# Redesigning a minibinder for the Clp protease proteolytic subunit

A tryptophan stands out from a largely helical patch on the proteolytic subunit of the ATP-dependent Clp protease. That patch was the target of a 68-residue minibinder. All structures and binding effects described here were inferred by computation, and none was observed in an experiment.

Target sequence: MSSRDNSYANTDKKTLFLSDDVDNESIGKLTWSILQQIQEDDEKDEKEKDYKREPIKLYINSYGGSAYEMWGLIDIILNSKTPIYTYCTGSAMSAAFKIFLAGHKRFCYKHSTFMYHQISFWRSGKYQDLVEDREEMDWLNKKIEEYVIDRTNLTKDDIKEIREKKKDFYIHSDKAVKYGIVDEVL

Starting binder: NIPYIYFSIFIQLLIERGITIKRLIEFLKIFKKASKDKNVDELKDFLRKYGFDELIDLADEFGEALKQ

Structure prediction before any mutation:
């Protein structure tokens, strides 16, 4: 595999991008890079008194993808001693929205768009299989809703309405601060 | 890219099983070496050492994928 993406214009190791679908490869690259930067900062803390960690800047322009793989990355971001800031440059939708929300500080631009929607899935099978799938989906849905409520100003009632109306809830930059999605519009 | 895909899978499974960030940093070092050397013996030793024995089969799968 070529390391072409790392070998051209990227001279700042703390500037990272999520510009494609959320999948195992894109999540693996981000997680690898983030952990590498945390390791380097940990080493500098040992060697230098009063070392100040520069933030990792994660630029997001993505419509989302697989929600299952995002939780590992989210937990690493939330627990990182190195500051991690997220920037929406275009779109941060679905799984990418949830990754964006993990940022310790969160930013967007005038033309940025966010989208949240309930989980969706398709399943066919025997009756008992569907009962068990429903129970697992209830747990996952609750986890996602609690995460979004915790990280934003959206209330339980807001989330309930979005779920029950089966809607894609778009948030543009003019409302992003009000809803607690970003700290600042740049 | 085979290493990034397996890395993502391992990270998810390790976090689900309660690995600390400190041990994830150690894991990163071992995973990078296994990827470079195409040899998963140290990776498997790490998994046994910290009680992640159920991921040994995944490590063997990763090792076979690296040989492609």
């Amino acid at each position: 595999m070529s390391s072409r993406d790392n070998s051209y214009a990227n001279t700042d190791k703390k500037t990272l991008f999520l510009s494609d679908d959320v999948d195992n490869e894109s999540i693996g690259k981000l997680t690898w890079s983030i952990l590498q930067q945390i390791q380097e900062d940990d080493e500098k803390d040992e060697k230098e008194k009063d070392y100040k960690r520069e933030p990792i800047k994660l630029y997001i322009n993505s419509y989302g993808g697989s929600a299952y793989e995002m939780w590992g990355l989210i937990d690493i971001i939330l627990n990182s001693k190195t500051p991690i800031y997220t920037y929406c440059t275009g779109s941060a939708m679905s799984a990418a929205f949830k990754i964006f929300l993990a940022g310790h500080k969160r930013f967007c631009y005038k033309h940025s768009t966010f989208m949240y929607h309930q989980i969706s899935f398709w399943r066919s099978g025997k009756y008992q299989d569907l009962v068990e799938d429903r129970e697992e989906m209830d747990w996952l849905n609750k986890k996602i809703e609690e995460y979004v409520i915790d990280r934003t100003n959206l209330t339980k009632d807001d989330i309930k309405e979005i779920r029950e109306k089966k809607k894609d809830f778009y948030i543009h930059s003019d409302k992003a601060v009000k809803y607690g999605i970003v700290d600042e519009v740049l | 890219n085979i290493p990034y895909i397996y890395f993502s899978i391992f990270i998810q499974l390790l976090i689900e099983r309660g690995i600390t960030i400190k041990r994830l940093i150690e894991f990163l070092k071992i995973f990078k070496k296994a990827s470079k050397d195409k040899n998963v013996d140290e990776l498997k030793d790490f998994l046994r050492k910290y009680g992640f024995d159920e991921l040994i089969d995944l490590a063997d799968e990763f090792g076979e994928a690296l040989k492609q």

At the start, the binder's Y4 and F7 (helix 1) and L28, F31 and K32 (helix 2) surrounded this tryptophan, the target's W32. Every change below was made to the binder.

## Round 1: I5L, I11L and I25E

According to the prediction, I5L, I11L and I25E made the binder far worse at holding the target. In helix 1, I5 had rested on the target's N24 and E25, and I11 on its T31. In helix 2, I25 had met the target's I38 and Q39. The variant could not be placed reliably. A charge beside nonpolar I38 may have been costly, but the three effects could not be separated.

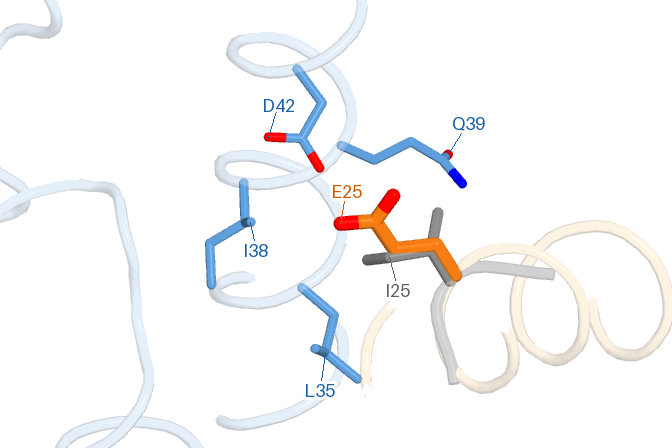
I25E near the target's L35, I38, Q39 and D42, with the old side chain gray, the new one orange and target residues blue. Here and below, any dashes link polar atoms that lie close in one sampled model; some don't hold up in repeat predictions, and the text doesn't count them.

## Round 2: Q12N

Q12N against the best design so far: predicted binding favored the variant. In helix 1, Q12 had made a hydrogen bond to the backbone of the target's G72. N12 kept it, added another to the backbone of E69 and leaned on that residue. One carbon shorter, asparagine probably held its amide at a better distance from the target's helix. The change was carried forward.

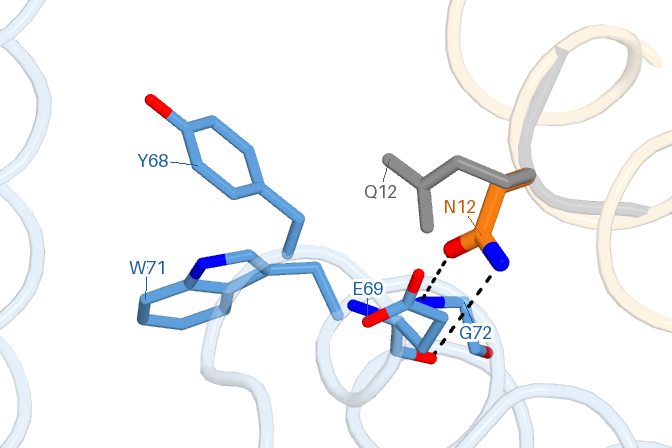
Q12N with the target's Y68, E69, W71 and G72.

## Round 3: I21T

Carrying I21T, the binder was expected to bind worse than the best design so far. In helix 2, I21 had lain against the target's I76, whereas T21 made no lasting contact. The binder's I25 also shifted from the target's I38 to L35. Threonine was probably too small and polar for this nonpolar spot.

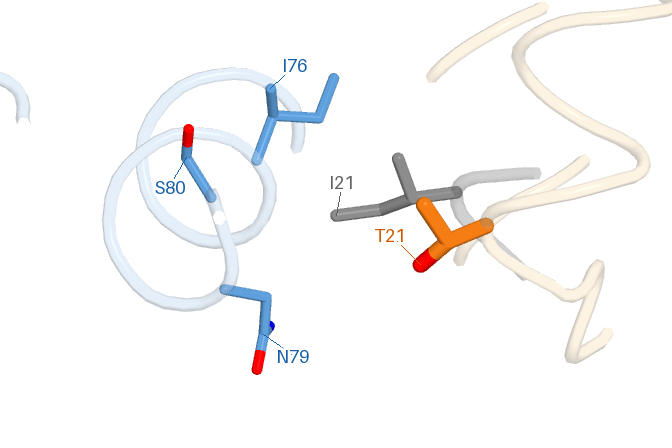
I21T with the target's I76, N79 and S80.

## Round 4: Y4H and F7E

The prediction was that Y4H and F7E left the binder far worse at holding the target. Y4 had covered the target's E25, G28, K29 and W32, and F7 its G28, T31, W32 and L35. No trustworthy arrangement emerged for the variant. Glycine has no side chain, so G28 leaves room for broad rings, and smaller, more polar replacements may have filled it poorly.

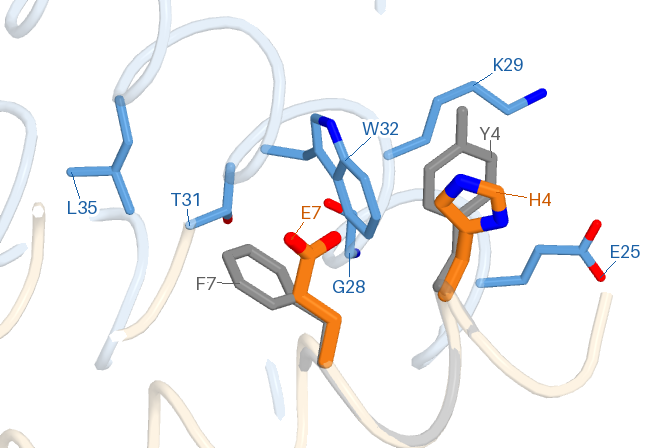
Y4H and F7E laid onto the earlier pose, with the target's E25, G28, K29, T31, W32 and L35.

## Round 5: F7L and N12L

F7L and N12L against the best design so far: a large predicted advantage to the existing design. The variant's position on the target was uncertain. Leucine could supply neither the ring that F7 had set beside the target's W32 nor the hydrogen bonds from N12 to its E69 and G72. Either loss might have been responsible.

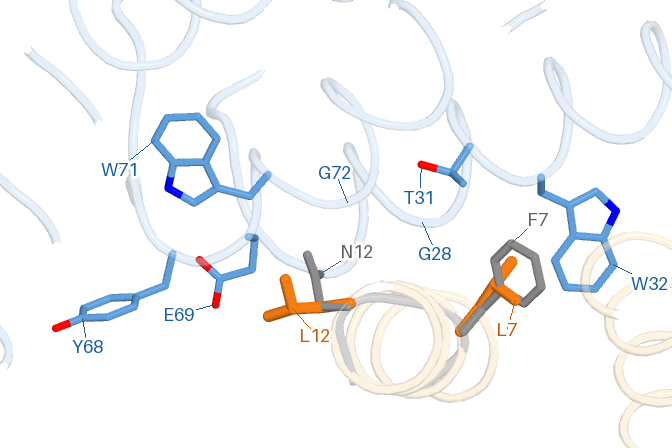
F7L and N12L laid onto the earlier pose, with the target's G28, T31, W32, Y68, E69, W71 and G72.

## Round 6: F7N

With F7N, the binder was predicted to bind far worse. This change alone left it without a dependable placement. A small amide was presumably a poor substitute for a ring spanning the target's G28, T31, W32 and L35.

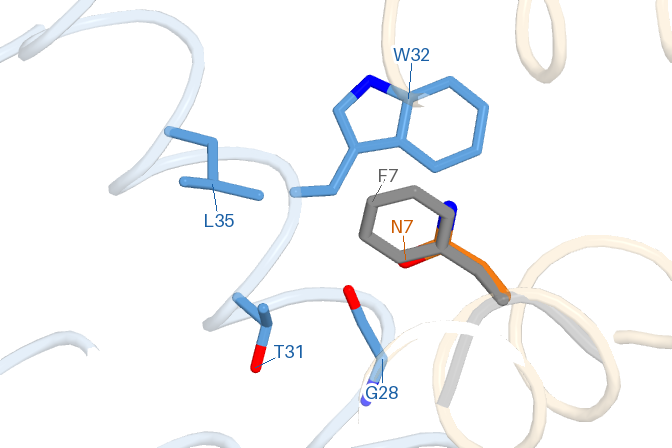
F7N laid onto the earlier pose, with the target's G28, T31, W32 and L35.

## Round 7: I5F and I9F

By the prediction, I5F and I9F greatly weakened the binder's hold. Both new rings in helix 1 touched the target's N24, which I9 had only grazed. However, position 5 lost the target's E25, and the binder's S8 lost a hydrogen bond to N24. Together, the rings may have crowded this polar edge.

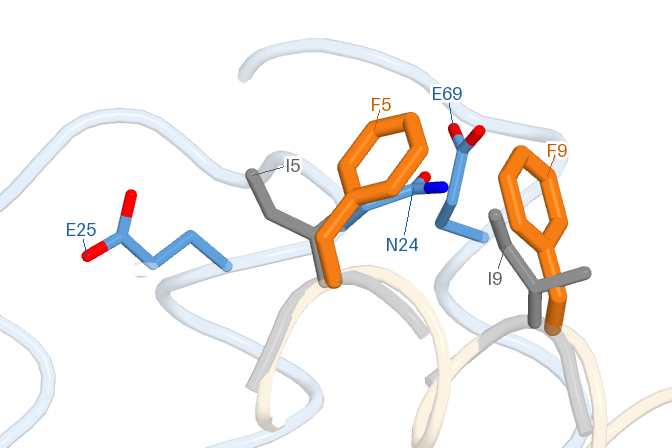
I5F and I9F with the target's N24, E25 and E69.

## Round 8: Y4E and F31M

Y4E and F31M against the best design so far: computed binding strongly favored the existing design. Both original rings had touched the target's W32, and the variant found no convincing fit. Lost cover for the tryptophan was one possible cause, and repulsion between E4 and the target's E25 another.

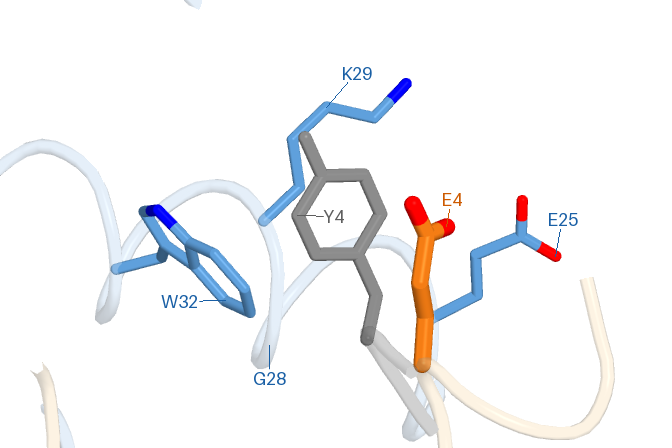
Y4E laid onto the earlier pose, with the target's E25, G28, K29 and W32.

## Round 9: I5T and I15V

Carrying I5T and I15V, the binder was predicted to bind better. In helix 1, T5 kept the target's N24 but lost E25, while V15 kept G72 and D75 but lost I76. Fewer contacts did not explain the gain, though smaller side chains may have eased the fit. Both changes were carried forward.

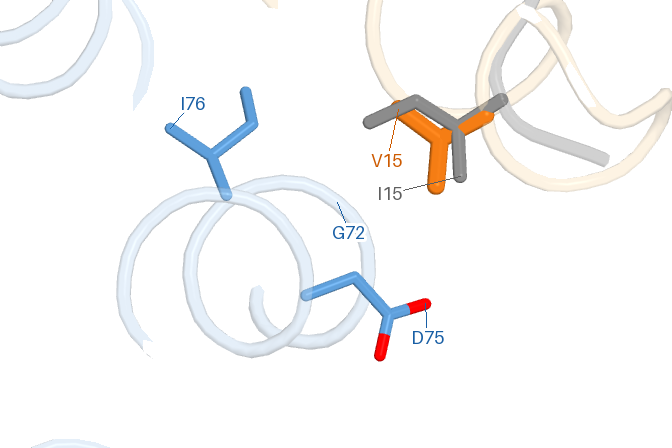
I15V with the target's G72, D75 and I76.

## Round 10: S8T, V15Y and K32I

According to the prediction, S8T, V15Y and K32I made the binder far worse at holding the target. S8 had formed a hydrogen bond with the target's N24, V15 had sat against G72 and D75, and K32 had lain on W32 while bonding to Q36. The variant's placement was unreliable. Tyrosine may have been too bulky, and isoleucine could not replace the lysine's hydrogen bond, but no change was isolated.

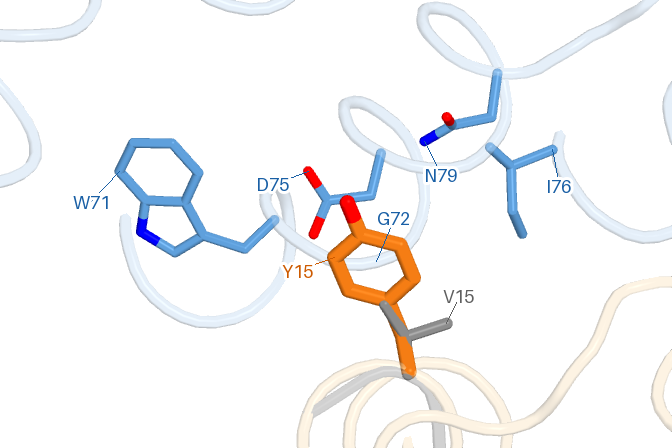
V15Y laid onto the earlier pose, with the target's W71, G72, D75, I76 and N79.

## Round 11: S8G, I9K and D37E

S8G, I9K and D37E against the best design so far: the predicted advantage went to the variant. G8 gave up the serine's hydrogen bond and only brushed the target's N24, I27 and G28. K9 settled against N24, while position 37 in helix 2 stayed off the interface.

Elsewhere, the binder's I11, I21 and I25 gained contact with the target's I76, I38 and L35, respectively. Its N1, Y4 and T5 lost packing against E25, G28 and N24. The binder may have resettled toward the nonpolar residues, though no single change could be credited. All three were carried forward.

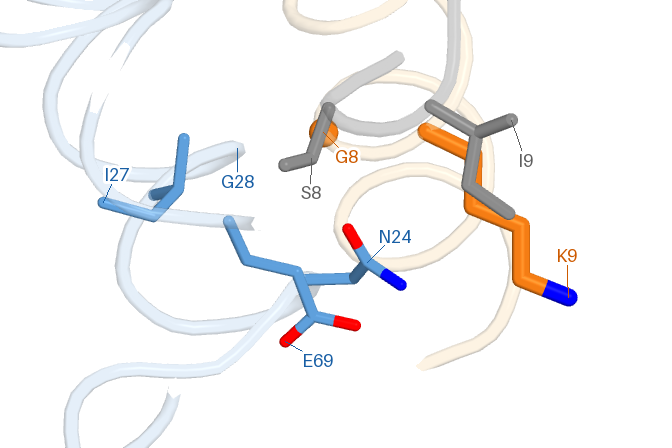
S8G and I9K with the target's N24, I27, G28 and E69.

## Round 12: F7M

Carrying F7M, the binder was expected to bind far worse than the best design so far. M7 still reached the target's G28 and W32 but lost T31 and L35. Nonpolar character alone was apparently insufficient, as a slim chain covered less than the ring.

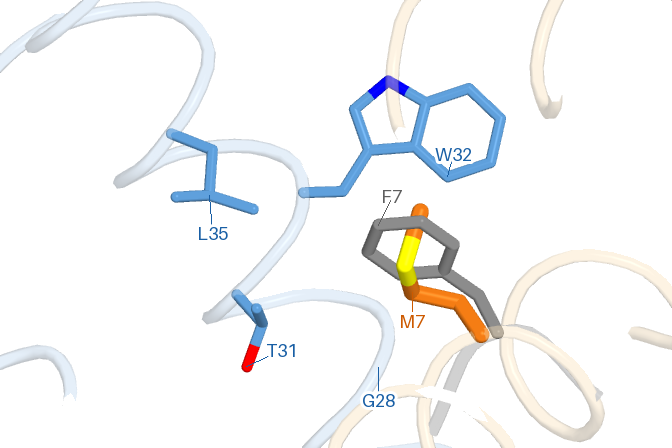
F7M with the target's G28, T31, W32 and L35.

## Round 13: N1S, F7M and K67N

The prediction had N1S, F7M and K67N sharply weakening the binder's hold. At the binder's tip, S1 preserved a backbone hydrogen bond to the target's E25, and position 67 in helix 4 stayed out of contact. M7 again missed T31 and L35, the likeliest cause given round 12.

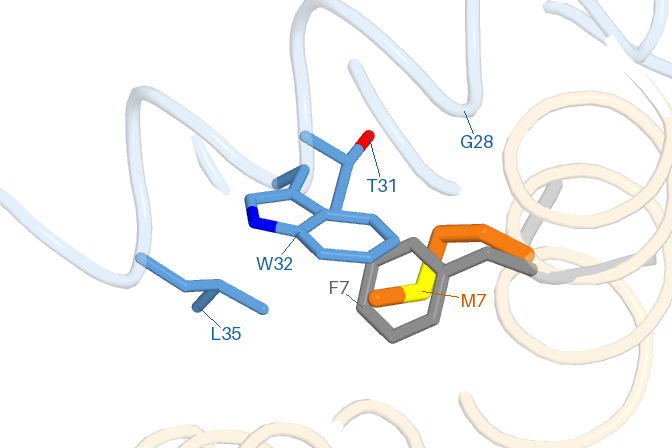
F7M with the target's G28, T31, W32 and L35.

## Round 14: K67N

K67N against the best design so far: roughly a tie in predicted binding. Neither side chain engaged the target, which probably explained the indifference. K67 stayed.

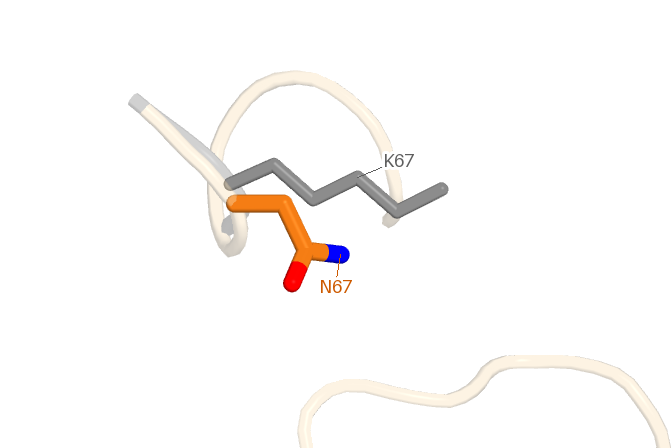
K67N, with no target residue close enough to draw.

## Round 15: F7M and R23Q

With F7M and R23Q, the binder was predicted to bind worse. M7 again touched only the target's G28 and W32, and the binder's I21 and I25 lost I38 and L35, respectively. Position 23 in helix 2 made no stable contact before or after. The contacts did not explain why the setback was milder than with F7M alone.

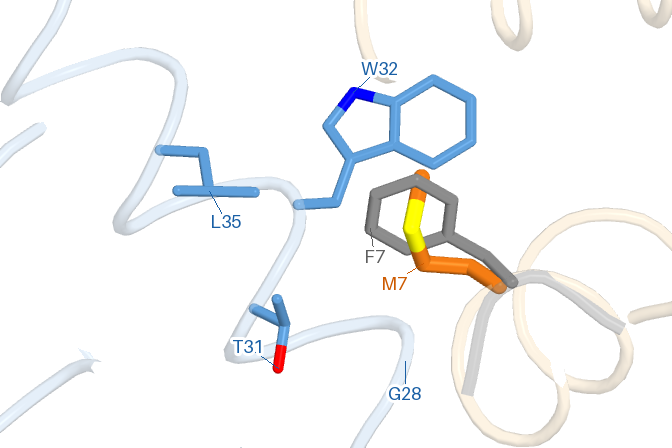
F7M with the target's G28, T31, W32 and L35.

## Round 16: K9I

According to the prediction, K9I made the binder about equally good at holding the target. Both side chains rested on the target's N24, suggesting that the charge mattered little. K9 stayed.

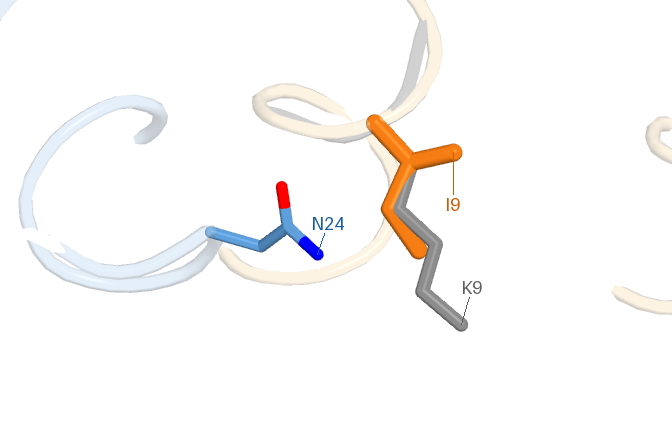
K9I with the target's N24.

## The final design

The best design overall came from round 11 and carried I5T, S8G, I9K, Q12N, I15V and D37E. It was predicted to bind far better than the start, with a confidently modelled interface.

Final binder: NIPYTYFGKFINLLVERGITIKRLIEFLKIFKKASKEKNVDELKDFLRKYGFDELIDLADEFGEALKQ

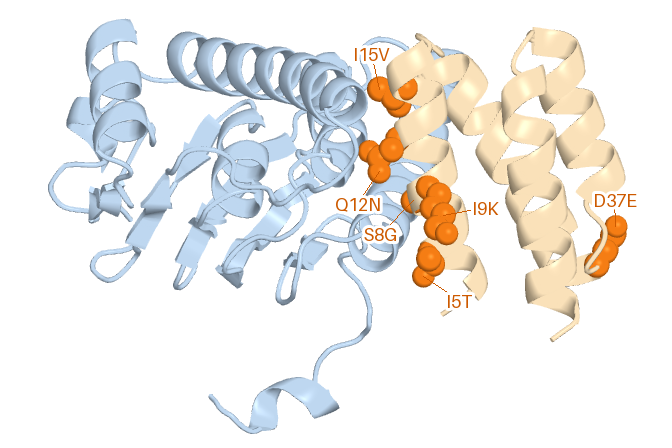
The final complex, with the target pale blue, the binder pale orange and side chains that differ from the start as orange spheres.

## What this target wants

The predictions favored phenylalanine at binder position 7, spanning the target's G28, T31, W32 and L35, and every design that replaced it fared worse. They also favored asparagine at 12, bonded to the target's backbone at E69 and G72, and nonpolar isoleucine over threonine at 21.

The binder's Y4, L28, F31 and K32 completed the cover around W32, while I11, V15, L24 and I25 lined the neighboring surface around the target's L35, I38 and I76. None was tested alone, so their support was weaker. Small side chains at 5, 8 and 15 were likewise favored only in combinations, whereas 9 and 67 tolerated the single swaps tried.

The predictions argued against stripping rings from around W32, making the nonpolar contacts polar, or adding bulk beside the target's N24 and G72.